Engineer: The target is a DUF2218 domain-containing protein from Micrococcaceae: MYTASAIVPTETAKRYSKQLAAHLGRRAEIRLEPDGERIVLSSGSCLLLSRADALELRAESDTEEGLERTKHVTGSHLERFGQRYGLVVQWAQP

The starting antibody Fv, numbered sequentially along each chain, is: VH: EVQLQQSGAELVKPGASVKLSCTSSGFTDPSYSVQWVKQRPEEGLEWIGRILVYYGSTKYDPKFQGKATITVDTSSNTAYLQLNSLTSEDTALYYCTRGFFGFVPAFEYWGQGTLVTVSA VL: DIQMTQSPASLSASVGETVTITCRASGNIRNFLSWFQQKQGKSPQLLVYSASRLEDGVPSRFSGSGSGTQYSLKINSLQPEDFGTYYCQHANDDTATFGGGTKLEIK

Here is the predicted structure of the unmutated complex.
Amino acid sequence: MYTASAIVPTETAKRYSKQLAAHLGRRAEIRLEPDGERIVLSSGSCLLLSRADALELRAESDTEEGLERTKHVTGSHLERFGQRYGLVVQWAQP
Amino acid sequence: EVQLQQSGAELVKPGASVKLSCTSSGFTDPSYSVQWVKQRPEEGLEWIGRILVYYGSTKYDPKFQGKATITVDTSSNTAYLQLNSLTSEDTALYYCTRGFFGFVPAFEYWGQGTLVTVSA
Amino acid sequence: DIQMTQSPASLSASVGETVTITCRASGNIRNFLSWFQQKQGKSPQLLVYSASRLEDGVPSRFSGSGSGTQYSLKINSLQPEDFGTYYCQHANDDTATFGGGTKLEIK
């Protein structure tokens, strides 16, 4: 299992989380988990965790390529939603 | 709304090559892929391959390795299918279609098809 | 690589009947299965994706079901516009495979 995370500073984390899940959920499965929503993709999954001052993304996949694709799908869509405010998703490995 | 416009019909001789185009309009999504599908007259659909537009990376069905080359020009939102060493078996209708890599691989948008006829 | 076996290859039915088309995968495809309709001289059109999710604009008389390696498309109360060829397809991010097709003809 390959993993990566991103901490995206924002005061509207819940709004972005709902927007991302609603957009991707038109095609992808959304799982409710105790601490957030998980977007289930063909490449892997990404858990969205809302904090008061940030949105945390936790991506995972069984393969390195799948992780990269999962990061791209979730990160690029979130960046598009926050484009007006210069929102950037930077991924780190644990 | 997304539309895929394909290049016009081709009449070519055996042994030649041809390059087909597929131009997207309406909507750009950072995560899309372009797929190519072959259909010979009165036959079923065969997947040729795809390109992941963001990475520029390609995969092909083994039957089309060496036969087909898929490329993309992101500045014009145009994907290309090049077919080499044409024979009568390559006479077919060629579709482009679009899906989202890493997401849900539904082929929701299709071009109108390009007829390639290989005749001596 | 996943192989898709679609049956039947052809099917005759009358308007108003209910028909079922099946597709078997050579391995577990995790519900990444789509159904397409192709009318004579036209591009294929997506009907169902993710095994059971209906594409927008597709009549509710179409339904998909299945899991693992066994999948079905059901068409209730056939209409004249439903005659044509149907294909199942498995796809992931790397590859795709179509079933052999089912030609649905008016009886």

Analyst: All structures and outcomes here come from comparing a model's predictions, and none is measured.

Engineer: What happens with heavy P30Y, heavy F101W and light F32N?

Analyst: They are predicted to destabilize the complex greatly. Heavy Pro30 originally rests against target Ser76 and Arg80, heavy Phe101 against target Arg69 and His72, and light Phe32 against target Ser42. The larger heavy-chain rings may crowd the target helix, but the variant cannot be placed reliably, so the cause is unknown.

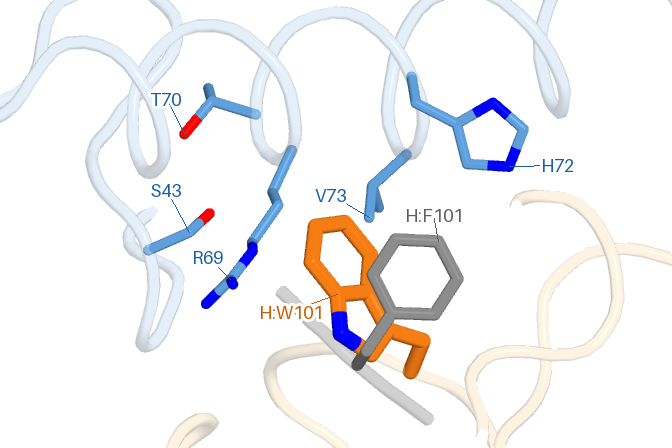
Heavy F101W is overlaid on the earlier pose near target Arg69 and His72, with the old side chain gray, the new one orange and the target blue. Throughout, dashed lines are the polar contacts of just the one model drawn; the description keeps to bonds found in a majority of the models.

Engineer: How about heavy S31F, F101Y and V104P?

Analyst: By the model, this variant is far less likely to bind. It enlarges heavy Ser31 and Phe101 beside the target helix and puts a rigid proline where heavy Val104 meets target Arg27 and Ala28. No dependable pose emerges to show which edit matters.

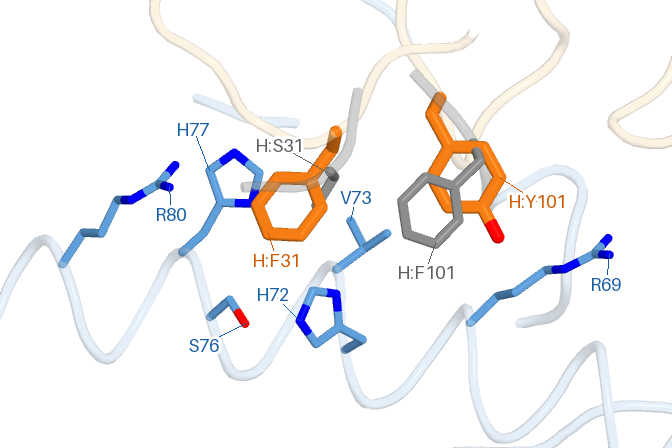
Heavy S31F and F101Y appear beside target Arg69, His72, Val73 and His77.

Engineer: And heavy P30I with light D93S?

Analyst: The pair is computed to be very unfavorable. Proline probably helps shape heavy CDR-H1, and serine cannot replace the salt bridge from light Asp93 to target Arg69. Either loss could matter, but the new contacts are uncertain.

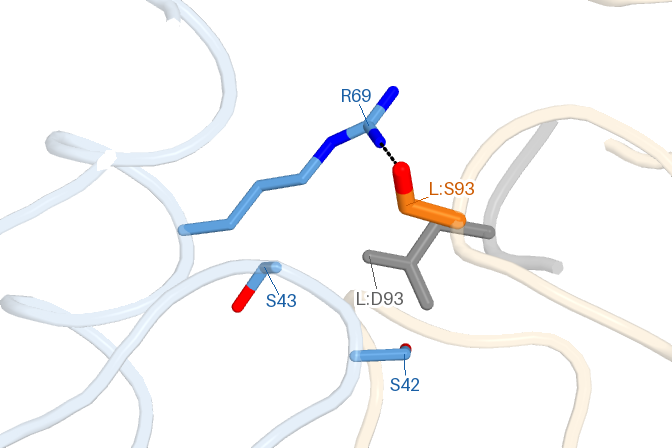
Light D93S is shown with target Ser42, Ser43 and Arg69.

Engineer: What does heavy Y55F do alone?

Analyst: It is predicted to stabilize the complex, and this variant becomes the baseline for further edits. In CDR-H2, heavy Tyr55 hydrogen-bonds to the backbone of target Glu68. Without the hydroxyl, the ring lies against target Glu68, Arg69 and His72. This patch seems to reward nonpolar packing over that hydrogen bond, although heavy CDR-H3 contacts also rearrange.

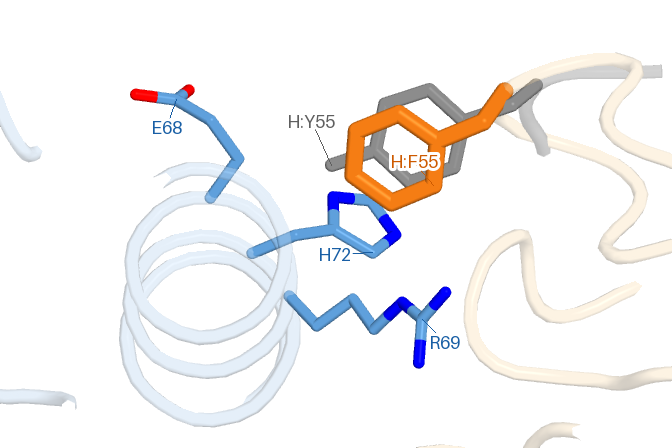
Heavy Y55F is shown with target Glu68, Arg69 and His72.

Engineer: What about light S50N, E55I and D94S?

Analyst: Together they are computed to be unfavorable. Light Asn50 gains a hydrogen bond to the backbone of target Arg27, but light Ile55 makes no lasting contact, and light Ser94 gives up the salt bridge to target Arg69. Removing acids near these arginines plausibly outweighs the gain.

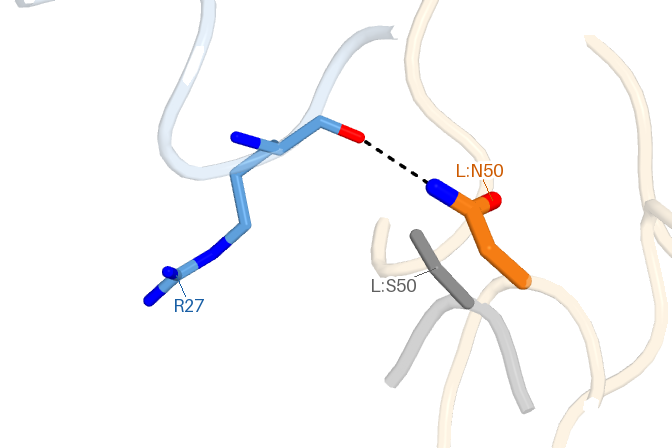
Light S50N appears beside target Arg27.

Engineer: How does heavy L52W fare?

Analyst: The model makes it less likely to bind. Both leucine and tryptophan at this CDR-H2 position lean on target Arg69, so the contacts do not explain the decline. The bulky indole may simply fit less comfortably.

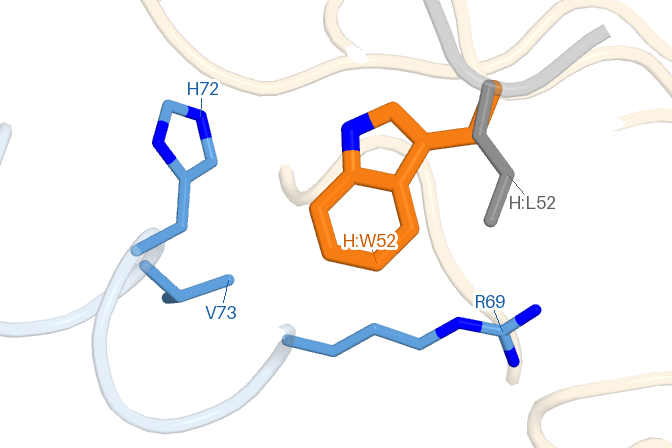
Heavy L52W is drawn with target Arg69, His72 and Val73.

Engineer: And light R53E with light D94E?

Analyst: These edits are predicted to destabilize the complex. Light Arg53 hydrogen-bonds to the backbone of target Gly25 and Arg26, whereas glutamate cannot donate to backbone carbonyls and loses contact. Light Glu94 keeps the salt bridge to target Arg69, but its longer side chain approaches target Glu65, which may repel it.

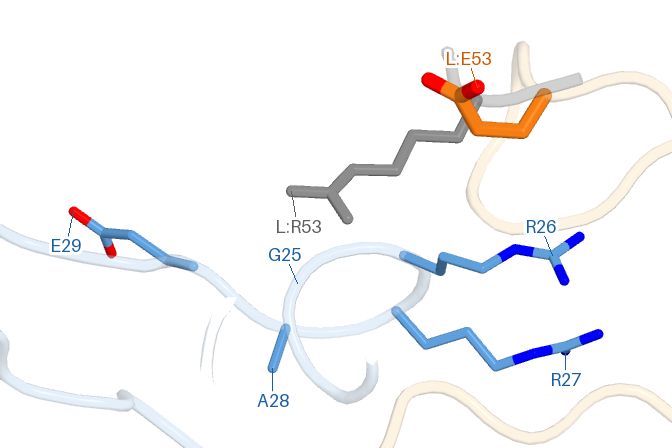
Light R53E is shown along target Gly25 through Glu29.

Engineer: What comes of heavy F101V?

Analyst: The computed effect is about neutral, so the baseline stays. In CDR-H3, heavy Phe101 covers target Arg69, His72 and Val73. Valine reaches only target Val73, while heavy Phe103 picks up target Ala28. The ring at heavy position 101 appears dispensable.

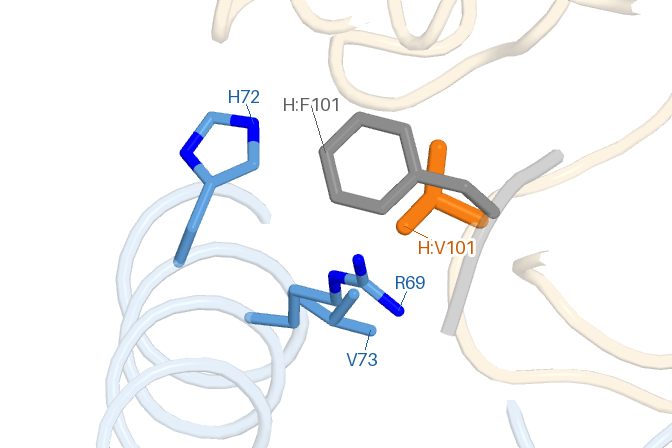
Heavy F101V appears with target Arg69, His72 and Val73.

Engineer: And heavy F100E?

Analyst: Predicted stability is essentially unchanged, and the edit is not kept. Heavy Phe100 lies against target Arg27, while the glutamate only grazes target His77. That aromatic contact seems to contribute little overall.

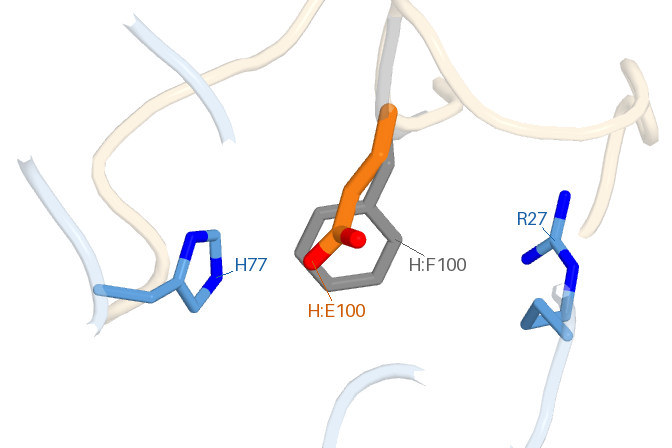
Heavy F100E is drawn with target Arg27 and His77.

Engineer: What if heavy F100E comes with heavy P105R and light Y49F?

Analyst: That combination is computed to be favorable and becomes the baseline. Heavy Glu100 now forms a salt bridge with target Arg27 and a hydrogen bond to target His77. Heavy Arg105, unlike the proline, reaches target Arg27, despite their like charges. In the framework, light Phe49 loses the tyrosine's hydrogen bond to the backbone of target Arg26. Since heavy F100E alone is neutral, the gain seems to need at least one of its companions.

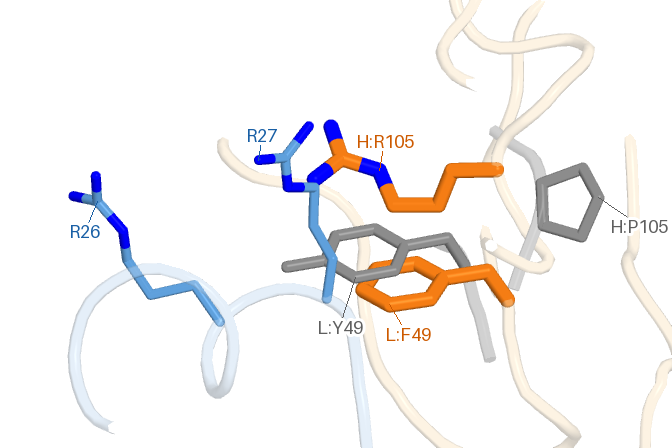
Light Y49F and heavy P105R are shown near target Arg26 and Arg27.

Engineer: How about heavy G56R, F101V and R105P?

Analyst: This variant is more likely to bind, by the model, and all three edits carry forward. Restoring heavy Pro105 removes a positive charge beside target Arg27, which may relieve repulsion, though heavy Glu100 loses its salt bridge there. Neither heavy Arg56 nor heavy Val101 holds a consistent contact. Elsewhere, heavy Asp29 gains a hydrogen bond to target His23, and heavy Ser31 and Phe55 settle against target His72. No single edit can take the credit.

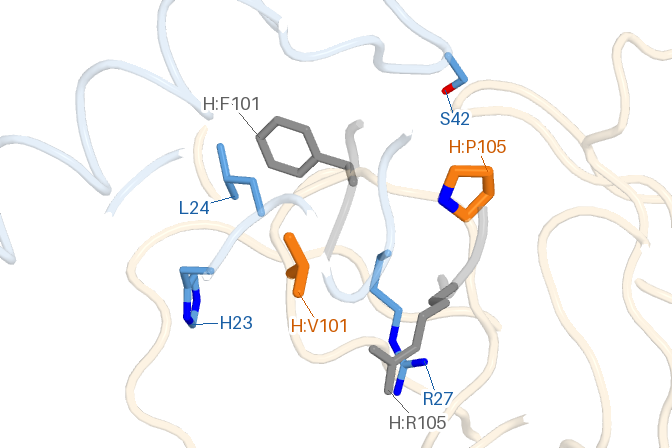
Heavy F101V and R105P appear with target His23, Leu24, Arg27 and Ser42, the old binder overlaid on the new pose.

Engineer: What do heavy L52I and light A91G do?

Analyst: They are predicted to stabilize the complex, giving a new baseline. Heavy Ile52 meets target Arg69 as leucine does, and light position 91 has no persistent contact either way. The benefit may be indirect, since branching and glycine flexibility can both adjust loops. Heavy Asp29 gains a salt bridge to target Arg26, and heavy Ser31 and Glu100 reach target Val73 and Leu24, respectively, while some other contacts lapse.

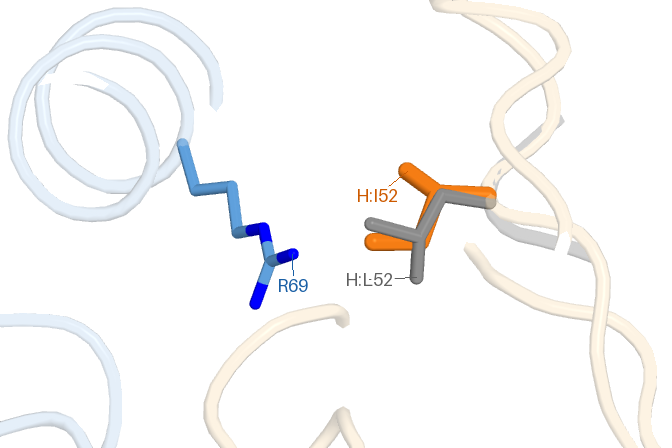
Heavy L52I is shown beside target Arg69.

Engineer: And heavy G102D with light R53Q and D94Q?

Analyst: The set is computed to be unfavorable. Heavy Asp102 keeps the glycine's backbone bonds to target Ser42, adding a hydrogen bond to target Ser43 and a salt bridge to target Arg69. However, light Gln53 loses the bond to the backbone of target Gly25, and light Gln94 loses its salt bridge to target Arg69. The light-chain losses may dominate, but the aspartate's own effect is not isolated.

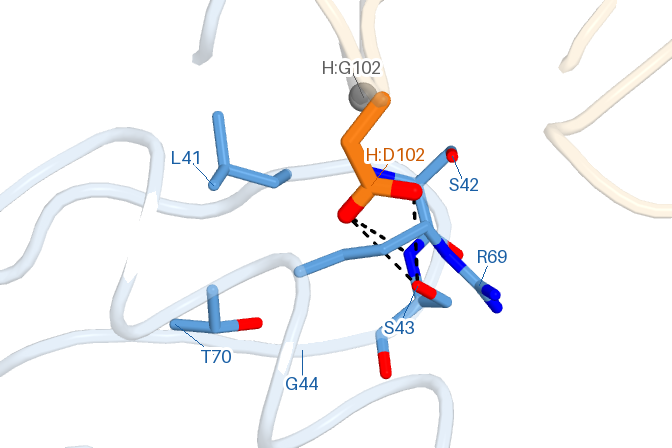
Heavy G102D is drawn with target Ser42, Ser43 and Arg69.

Engineer: What about heavy P30L and light D94G?

Analyst: Binding becomes much less likely, by the model. Heavy Pro30 nestles against target Ser76, His77 and Arg80, whereas leucine only brushes the helix. Neighboring heavy Asp29 loses its hold on target His23, Arg26 and His77, suggesting that proline positions the loop. Light Gly94 also drops the salt bridge to target Arg69, so both edits may contribute.

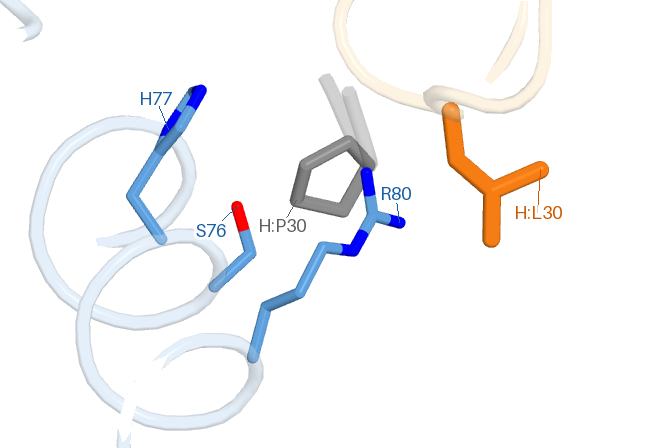
Heavy P30L appears beside target Ser76, His77 and Arg80.

Engineer: How do heavy S31T, F55N and P105V fare?

Analyst: They are predicted to destabilize the complex. Heavy Thr31 retains the serine's packing but loses its hydrogen bond to target His77. Small, polar heavy Asn55 leaves the patch that phenylalanine covers, and heavy Val105 loses a glancing contact with target Arg27. The first two losses seem the likelier causes.

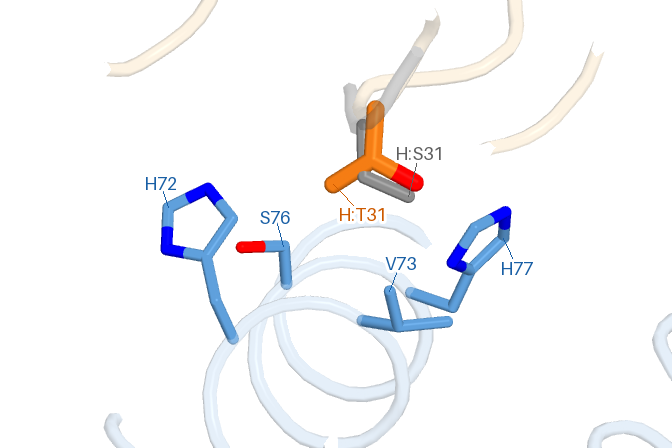
Heavy S31T is shown with target His72, Val73, Ser76 and His77.

Engineer: And heavy Y54E, F55L and E108Q?

Analyst: This variant is computed to be strongly unfavorable. Heavy Glu54 stays against target His72 and adds a hydrogen bond, but heavy Leu55 no longer covers target Glu68 and Arg69. Neutral heavy Gln108 forfeits the salt bridges to target Arg26 and Arg27. The whole binder also shifts, making the causes hard to separate.

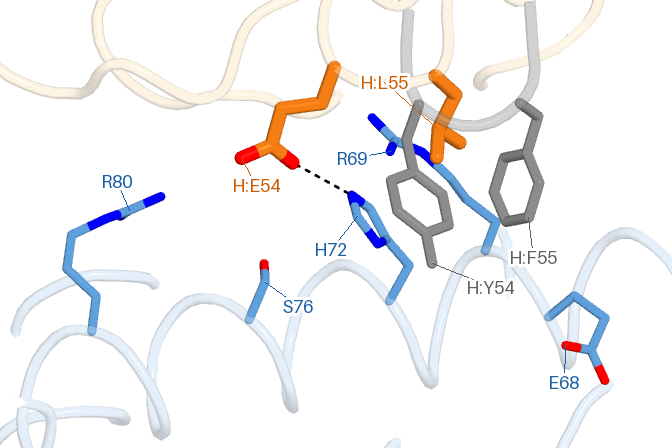
Heavy F55L and Y54E appear with target Glu68, Arg69 and His72.

Engineer: What does heavy F55Y do in this baseline?

Analyst: It is predicted to destabilize the complex severely. Tyrosine keeps contact with target His72 but leaves target Glu68 and Arg69, without recovering its original backbone hydrogen bond. Heavy Asp29 loses contacts too, although heavy Ser31 and Glu100 gain some. The hydroxyl probably prevents the ring from seating as phenylalanine does.

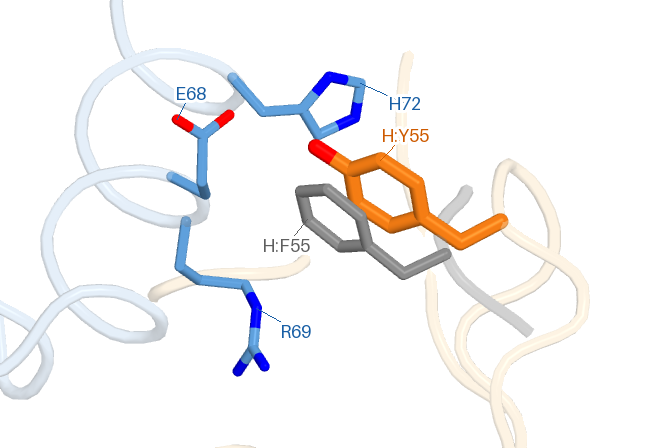
Heavy F55Y is drawn with target Glu68, Arg69 and His72.

Engineer: Which design comes out best overall?

Analyst: The baseline carrying heavy L52I, Y55F, G56R, F100E and F101V, with light Y49F and A91G. By the model, it is far more likely to bind than the starting design.

Its sequence is: VH: EVQLQQSGAELVKPGASVKLSCTSSGFTDPSYSVQWVKQRPEEGLEWIGRIIVYFRSTKYDPKFQGKATITVDTSSNTAYLQLNSLTSEDTALYYCTRGEVGFVPAFEYWGQGTLVTVSA VL: DIQMTQSPASLSASVGETVTITCRASGNIRNFLSWFQQKQGKSPQLLVFSASRLEDGVPSRFSGSGSGTQYSLKINSLQPEDFGTYYCQHGNDDTATFGGGTKLEIK

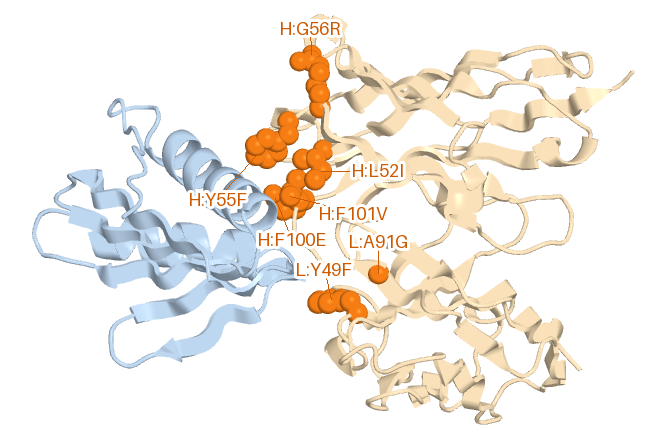
The whole final complex shows the target in pale blue, the binder in pale orange and side chains that differ from the start as orange spheres.

Engineer: What does this target want from a binder?

Analyst: The predictions favor acids facing its arginines: heavy Asp29 at target Arg26 and Arg80, heavy Glu108 at target Arg26 and Arg27, light Glu55 at target Arg27, and light Asp93 and Asp94 at target Arg69.

Along the target helix from Glu68 to Arg80, they favor close packing. The clearest preference is phenylalanine at heavy position 55, supported by single edits in both directions. Around it sit rigid heavy Pro30, small heavy Ser31, aromatic heavy Tyr54 and compact, nonpolar heavy Ile52 and Val101.

In CDR-H3, heavy Glu100 hydrogen-bonds to target His77, the backbone of heavy Gly102 pairs with target Ser42, and heavy Phe103 lays its ring among target Leu24, Arg27, Ala28 and Leu41. Light Arg53 supplies a donor for the backbone of target Gly25.

The predictions argue against tyrosine at heavy position 55 and tryptophan at heavy position 52. With less certainty, because those edits come in groups, they also disfavor replacing heavy Pro30 or light Arg53, putting rings larger than phenylalanine at heavy position 101, and neutralizing the acids that meet the target's arginines.